# Designing a minibinder for a Rieske domain

The binder covers a surface of the target that is part strand and part loop, where exposed hydrophobic side chains lie among charged and polar ones. The target is a Rieske 2Fe-2S domain-containing protein from Fulvivirga, and the binder has 86 residues. All structures and binding effects here are computed, not measured.

Target: MKWVKIFNSLNEAKERMANKTPIKITVGNKVLCGVRINDNLHVSTNKCPHSGAALNEGRVNHLNEIICPLHSYRFNLLDGREANSQCADLEIFPVRIKEDGVYLAL

Starting binder: MEIIKIKGIEYELSLIKTDNRLLAPLTIRNEKGDYMNIAVASYNRKDDEIRYLSNYPDLTEEDEKIIEKLKKEFKKLVKEFKKENQ

In silico complex, binder last:
């Protein structure tokens, strides 16, 4: 894996990402889902492990789980585990916040 | 949620507890304000399984030592978490 800059600062990330509102992030040929929870950033694959639905079209609940829009499977944004252990894990990518930018490890 | 700081190195351990989950992200923060989660310990009552996510690049030998201490401590925390459901 190597670090790729995705934002020029945490402030830019806050401007582009409303709190707990998923967005689609494309890096090269990878389609990813980004979620900001306050000053913490979470990035996963955008494809739901169960159904293939686009996770950026889902929502984030009070337990900080991203919810697939098709069948409402819930994946914790910290570890990618589905709440009931009924399907494969969501792949989570490391994020590093630095003074000179926000970086994603791919 | 509890935050623990380890002297000499700014390691922060958070504990997140819900009805079925126990999660402990381990975060490094350096003197320049750089910030990164370097490991997540987690447990789910639904499968009674402890898992560790540690796919972060550029971990130092010291980071790995702290992660091993987290693993040992997290097992104790899970034991207590299971008792709370009884």
């Amino acid at each position: 894996m190597k670090w790729v800059k995705i934002f020029n600062s945490l402030n830019e990330a806050k401007e582009r990402m409303a709190n707990k509102t998923p967005i689609k992030i494309t890096v090269g040929n990878k389609v990813l889902c980004g979620v900001r929870i306050n000053d913490n950033l979470h990035v996963s694959t955008n494809k739901c492990p169960h159904s293939g639905a686009a996770l950026n079209e889902g929502r984030v609940n009070h337990l900080n789980e991203i919810i697939c829009p098709l069948h409402s499977y819930r994946f914790n944004l910290l570890d990618g585990r589905e709440a009931n252990s009924q399907c494969a894990d969501l792949e989570i990518f490391p994020v590093r916040i630095k003074e000179d930018g926000v970086y994603l490890a791919l | 949620m509890e935050i623990i700081k380890i002297k000499g190195i700014e390691y922060e351990l958070s504990l997140i507890k819900t009805d079925n989950r126990l999660l402990a992200p381990l975060t490094i923060r350096n003197e320049k304000g750089d910030y990164m989660n370097i490991a997540v310990a987690s447990y789910n009552r639904k499968d009674d399984e402890i898992r560790y996510l540690s796919n972060y690049p550029d971990l130092t030998e010291e980071d790995e030592k702290i992660i091993e201490k987290l693993k040992k401590e997290f097992k104790k925390l899970v034991k207590e978490f299971k008792k709370e459901n009884q």

Each candidate makes substitutions in the reference, the best binder so far, and is compared with it. The first reference is the starting binder.

## The binder's central strands and flanking loops

Problem 1. Binder N44 hydrogen-bonds to the backbone of target A83, and binder D58 to target W3. Is N44L+D58L predicted to enhance binding?

Solution. No, it greatly reduces predicted binding, leaving no reliable bound structure. Leucine side chains cannot hydrogen-bond, which may explain this, but either substitution could be responsible.

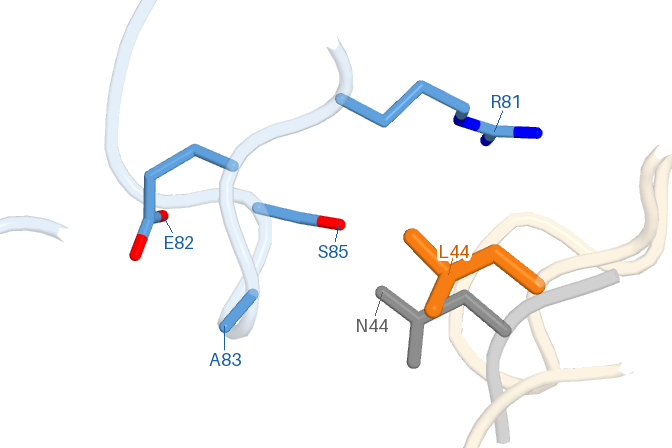
N44L near target R81, E82, A83 and S85, with the old side chain gray, the new one orange and target residues blue. These views use one predicted model apiece and draw its polar contacts as dashes; the text follows the consensus of the predictions, so the two can differ.

Problem 2. Binder R21 forms a salt bridge with target D79. Binder Y35 hydrogen-bonds to target N40 and lies against target I97, pairing with its backbone. Is R21W+Y35D expected to bind more tightly than the reference?

Solution. No; predicted binding is far weaker, and the binder's placement becomes uncertain. Losing the salt bridge or putting a charge beside I97 could each be costly.

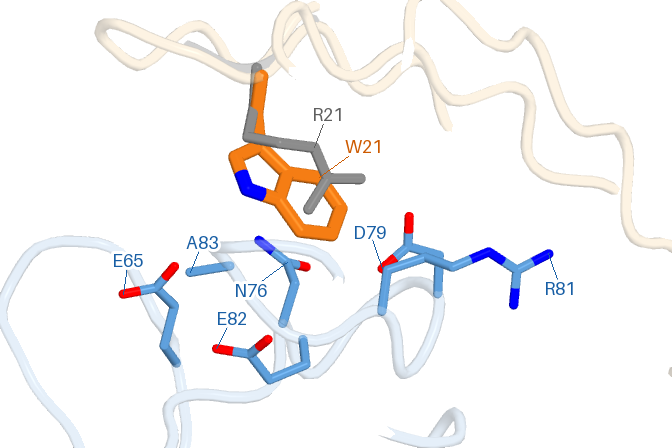
R21W, overlaid on the earlier design's pose, near target N76, D79 and R81.

Problem 3. Binder L23 rests on target L78, and binder D34 against target K98. True or false: L23Y+D34I is predicted to favor binding.

Solution. False; it strongly disfavors modelled binding, and no convincing complex emerges. Tyrosine's hydroxyl may suit the hydrophobic contact poorly, or the acid near K98 may be missed.

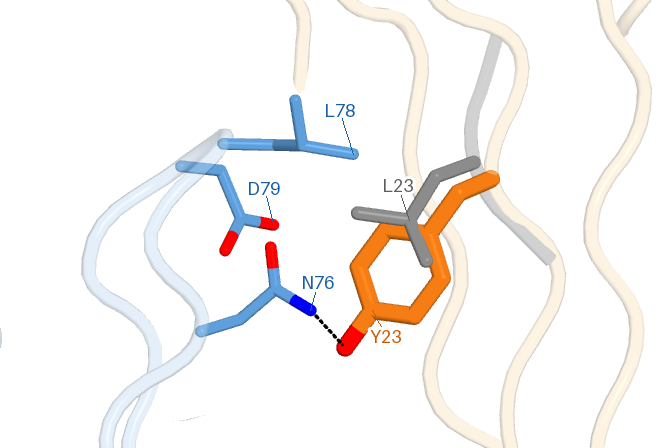
L23Y near target N76, L78 and D79.

Problem 4. Binder K46, in a loop, touches target N84. Does K46F reduce predicted affinity?

Solution. Yes, it seems to fall sharply. F46 still touches N84, so contacts alone do not explain this. An aromatic ring may be ill suited to this polar loop.

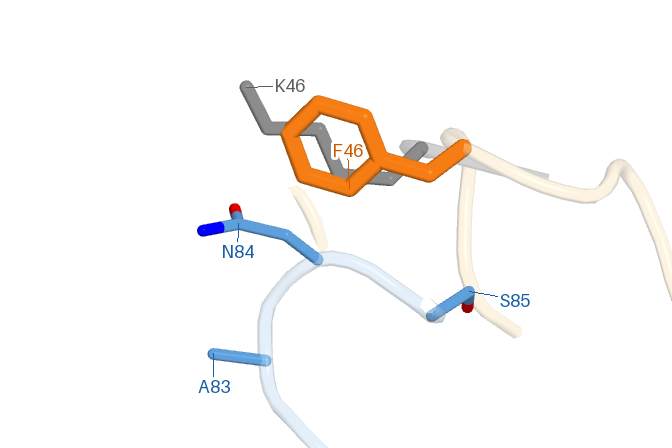
K46F near target A83, N84 and S85.

Problem 5. Binder R21 pairs with target D79, while binder P25 sits against target L78. Does R21N+P25E enhance computed binding?

Solution. No, it greatly reduces it. N21 makes no lasting target contact, and E25 brings a charge against L78. Binder D58 gains a salt bridge with target R96, but binder S42, N55 and P57 lose contacts. Either substitution might drive this rearrangement.

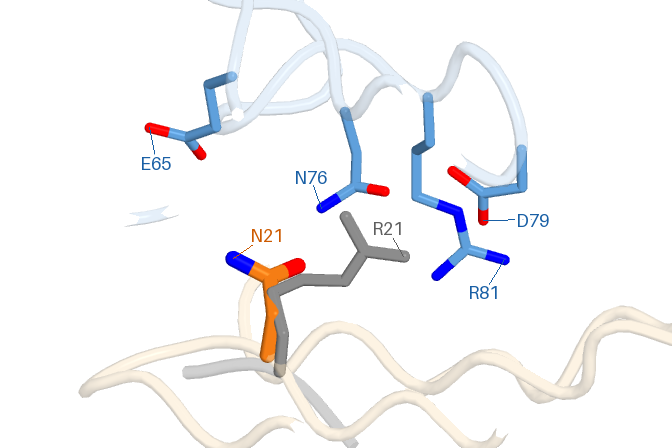
R21N near target N76, D79 and R81.

Problem 6. Binder L23 makes a hydrophobic contact with target L78. Is L23N predicted to bind more tightly than the reference?

Solution. No; modelled binding is much weaker, with no dependable pose. Asparagine is similar in size but polar, suggesting that this position needs a nonpolar side chain.

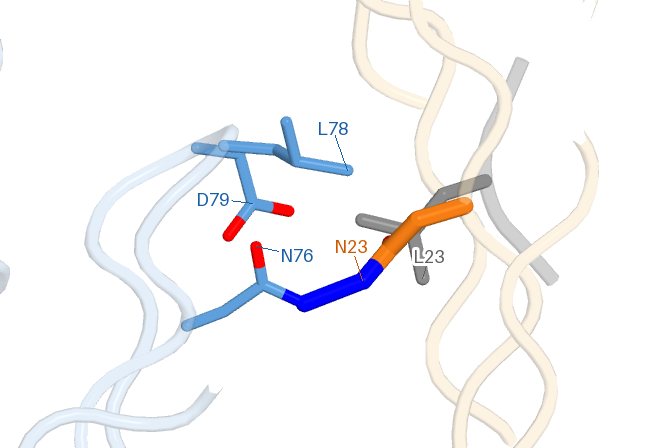
L23N near target N76, L78 and D79.

Problem 7. Binder P57 nestles against target W3 and A105. True or false: P57L is expected to favor binding.

Solution. False; it strongly disfavors predicted binding. L57 keeps W3 but trades A105 for target M1 and K2. Binder D58 pairs with target R96, while binder N44 and N55 lose hydrogen bonds to the target backbone. Proline's rigid ring probably holds the loop in place.

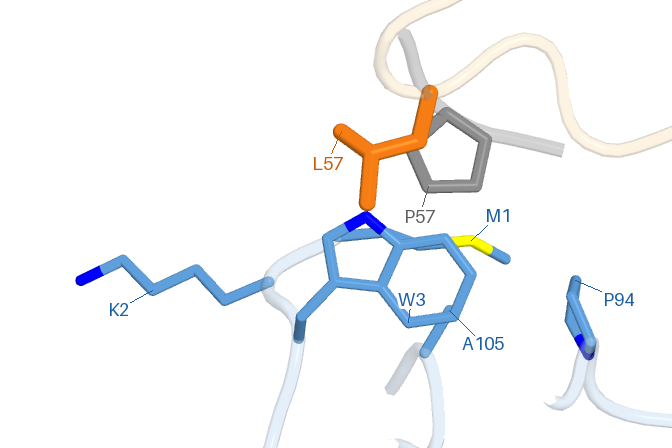
P57L near target M1, K2, W3, P94 and A105.

Problem 8. Binder R21 pairs with target D79, and binder V40 touches target L78. Does R21T+V40Y reduce computed affinity?

Solution. Yes, it seems to drop steeply, and no trustworthy complex is found. Threonine cannot make the salt bridge and tyrosine may crowd L78, but their effects cannot be separated.

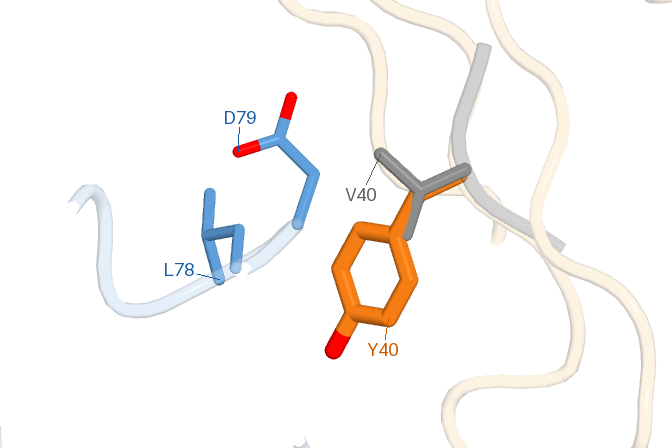
V40Y near target L78 and D79.

## The interface rim and the patch around target R81

Problem 9. Binder K32 only grazes target E99. Is K32R predicted to enhance binding?

Solution. No, it greatly reduces modelled binding. R32 also just grazes E99. Elsewhere, binder K46 and P57 gain contacts, while binder N55 loses its hold on target I92 and P94. Nothing local explains so large an effect.

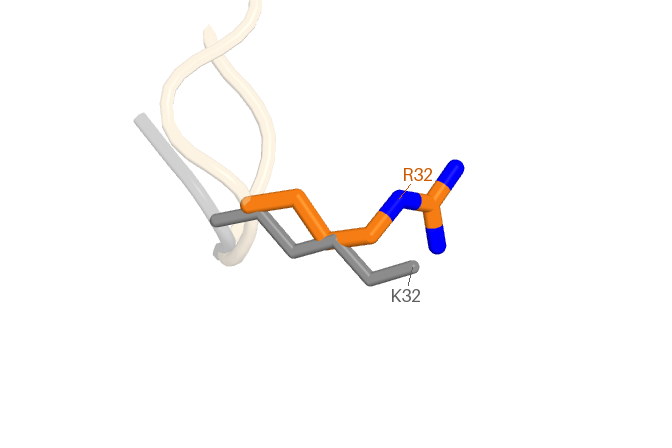
K32R, with no target residue close enough to draw.

Problem 10. Binder R51 forms a salt bridge with target D89 and lies against the like-charged target R81. Is R51M expected to bind more tightly than the reference?

Solution. No; predicted binding is weaker. M51 touches target D79 and R81 but cannot pair with D89. The salt bridge apparently outweighs any repulsion.

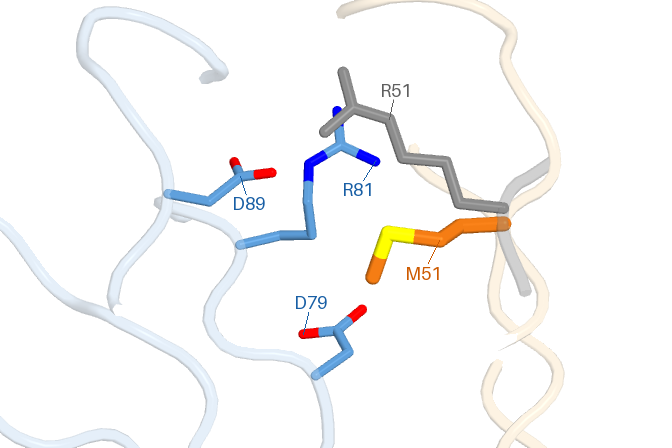
R51M near target D79, R81 and D89.

Problem 11. Binder N37 brushes target L78, and binder E61, in a helix, has no lasting target contact. True or false: N37I+E61D is predicted to favor binding.

Solution. True, and this candidate becomes the reference. I37 still only brushes L78, D61 stays clear of the target, and binder P57 gains contact with target M1. Isoleucine may stabilize its strand, but the contacts say little, and neither substitution can be credited alone.

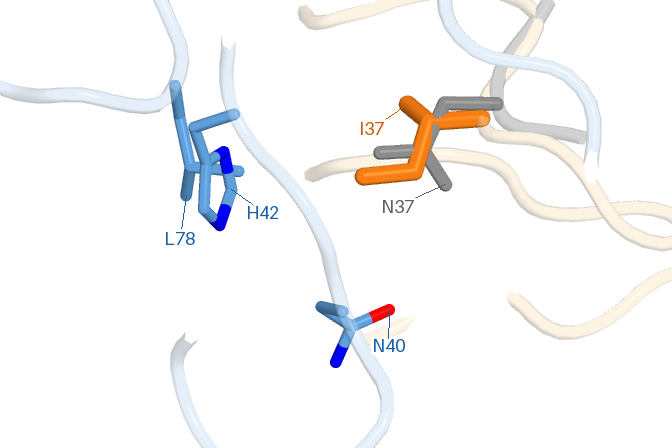
N37I near target N40, H42 and L78.

Problem 12. Binder M36 lies against target W3 and R96, and binder Y56 against target P94. Does M36F+Y56H reduce predicted affinity?

Solution. No, it seems steady, and the reference stands. F36 keeps only R96, H56 touches both W3 and P94, and binder S42 gains a hydrogen bond to target R81. Gains and losses may cancel.

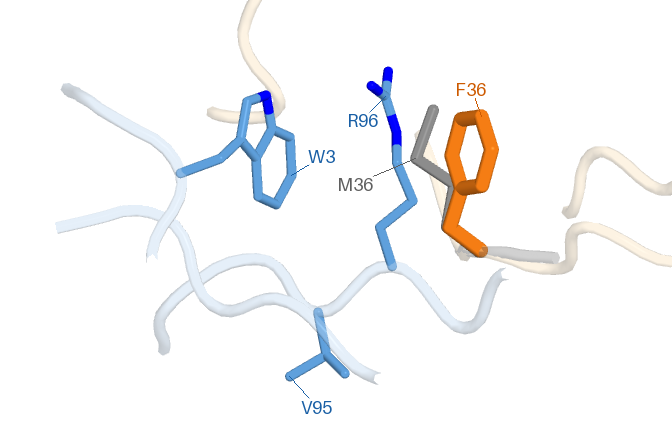
M36F near target W3, V95 and R96.

Problem 13. In the reference, binder D47 forms a salt bridge with target R81 and a hydrogen bond with target S85. Does D47E enhance modelled binding?

Solution. No, it reduces it. E47 keeps both partners, and binder K46 gains a hydrogen bond to target N84. However, binder N44 loses its bond to target A83, and binder S42 its packing against target D79. The longer side chain may displace its neighbors.

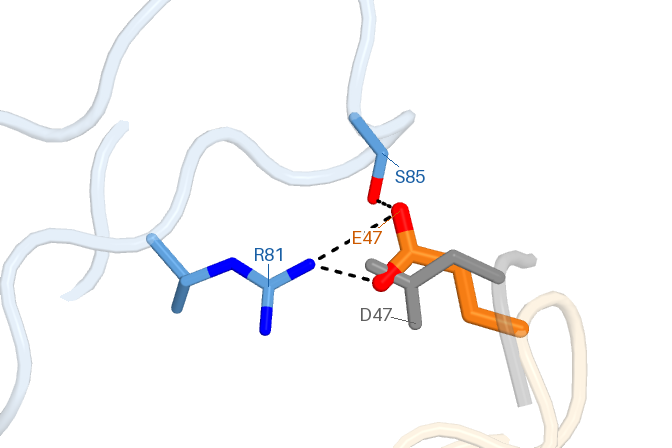
D47E near target R81 and S85.

## The strands facing target L78 and I97

Problem 14. Binder L23 touches target L78. Binder Y35 contacts and hydrogen-bonds to target N40 and I97. Is L23F+Y35K predicted to bind more tightly than the reference?

Solution. No, predicted binding is essentially unchanged, so neither substitution is kept. F23 reaches target N76 as well as L78, though binder P25 loses L78. K35 retains the hydrogen bonds without the packing. Preserving a hydrophobic residue at 23 and the backbone pairing at 35 may suffice.

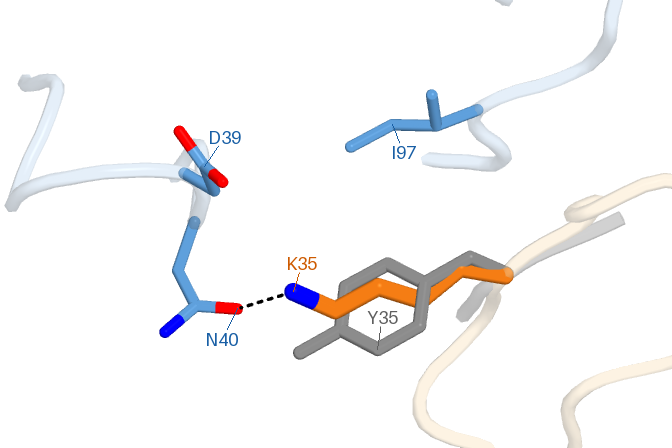
Y35K near target D39, N40 and I97.

Problem 15. Binder V40 sits against target L78. True or false: V40K is expected to favor binding.

Solution. False; it disfavors computed binding. K40 still touches L78 and hydrogen-bonds to its backbone, but binder L23 loses L78, and binder Y35 switches from target N40 to the backbone of target D39. A long, charged side chain probably disrupts the hydrophobic cluster.

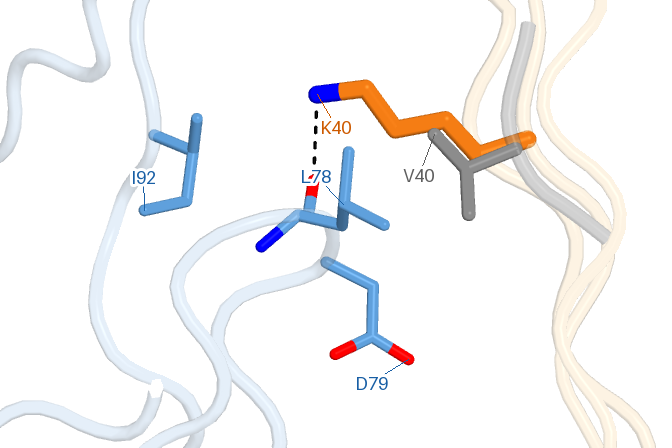
V40K near target L78, D79 and I92.

Problem 16. Binder Y35 hydrogen-bonds to target N40 and lies along target I97. Does Y35F reduce predicted affinity?

Solution. No, it seems steady, and the reference stays. F35 loses N40, touches target D39 and keeps both packing and backbone pairing with I97. The hydroxyl appears dispensable.

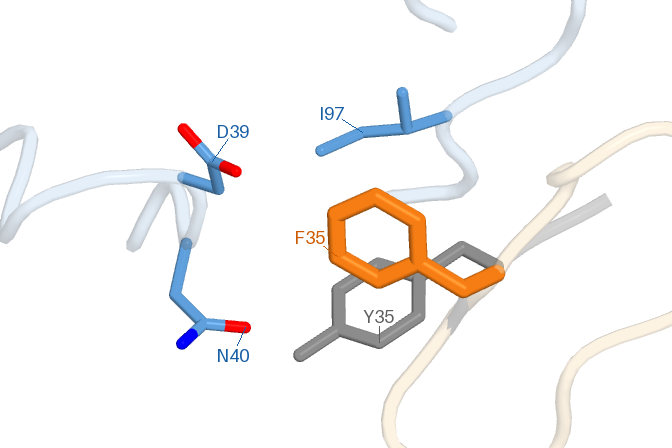
Y35F near target D39, N40 and I97.

Problem 17. Binder L23 meets target L78, and binder Y35 meets target N40 and I97. Is L23M+Y35M predicted to enhance binding?

Solution. No, modelled binding is about the same, and the candidate is set aside. M23 spans target N76, L78 and D79, while M35 keeps only I97. Binder S42 trades packing against D79 for hydrogen bonds to target R81. Methionine seems an adequate hydrophobic replacement in this pairing.

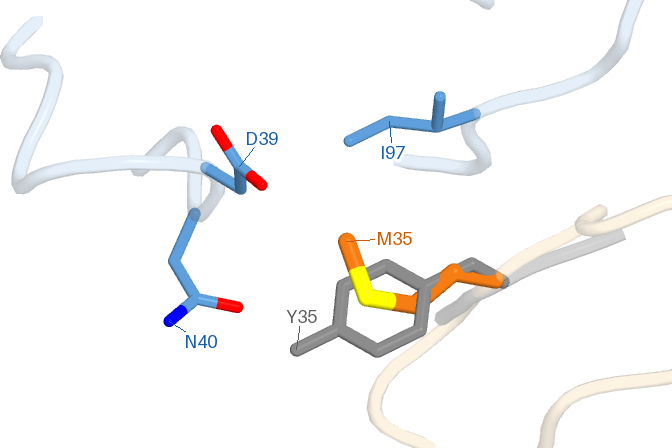
Y35M near target D39, N40 and I97.

## The binder's periphery

Problem 18. Binder L13, in the second strand, makes no lasting target contact. Is L13P expected to bind more tightly than the reference?

Solution. Yes, it is predicted to bind more tightly and becomes the reference. P13 also stays clear of the target, while binder Y35 shifts its hydrogen bond from target N40 to the backbone of target D39. V40K produces that shift too, so it is a poor explanation. Proline may act indirectly through the binder's shape.

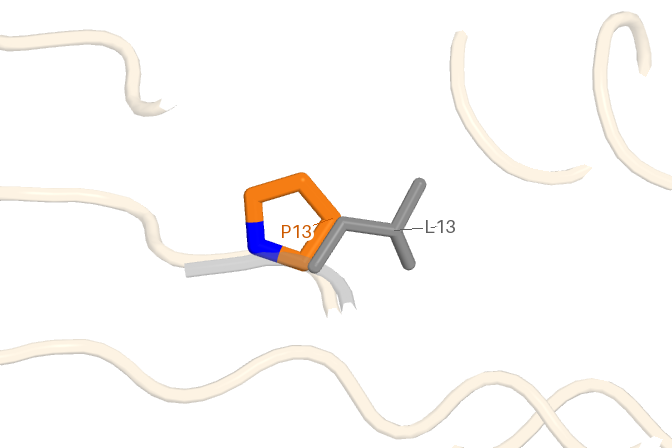
L13P, with no target residue close enough to draw.

Problem 19. Binder K32 skims target E99. True or false: K32H is predicted to favor binding.

Solution. False; computed binding is essentially unaffected, and the reference stays. H32 also skims E99. The position appears not to need a full positive charge, and the result with arginine remains unexplained.

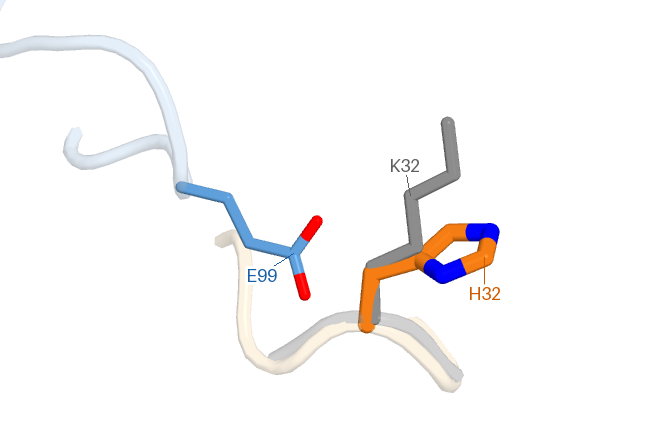
K32H near target E99.

## What this target wants from a binder

The best design carries L13P+N37I+E61D. Its interface is modelled with confidence, and its predicted binding is far better than the starting binder's.

Final binder: MEIIKIKGIEYEPSLIKTDNRLLAPLTIRNEKGDYMIIAVASYNRKDDEIRYLSNYPDLTDEDEKIIEKLKKEFKKLVKEFKKENQ

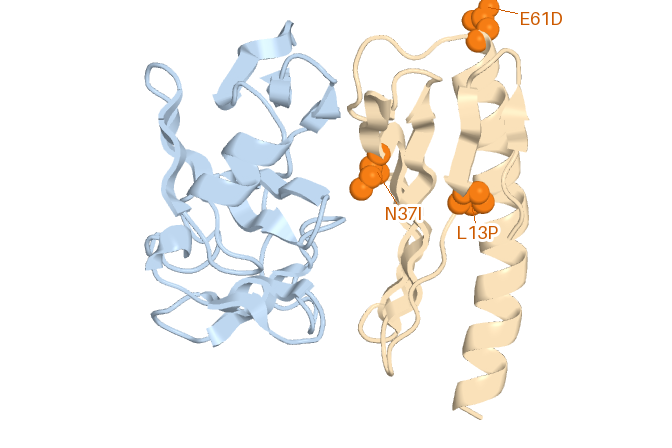
The final complex, with the target pale blue, the binder pale orange and side chains that differ from the start as orange spheres.

The predictions favor a hydrophobic cluster of binder L23, P25 and V40 around target L78. Phenylalanine or methionine is tolerated at 23 in the pairs tested, whereas asparagine at 23 and lysine at 40 are disfavored. Binder position 35 consistently pairs with the backbone of target I97 and accepts phenylalanine, as well as lysine or methionine alongside a second substitution. Against target W3 and A105, binder P57 is preferred to leucine.

On the polar side, they favor binder R51 for target D89, the short acid D47 for target R81 and S85, and lysine over phenylalanine at 46. Binder R21 against target D79, and the hydrogen bonds of binder N44 and D58, also look worth keeping, although these are only ever replaced in paired substitutions.

Overall, the predictions favor preserving these contacts and avoiding even the conservative D47E and K32R. The gains come from positions that hardly touch the target, possibly by adjusting how the binder presents its interface.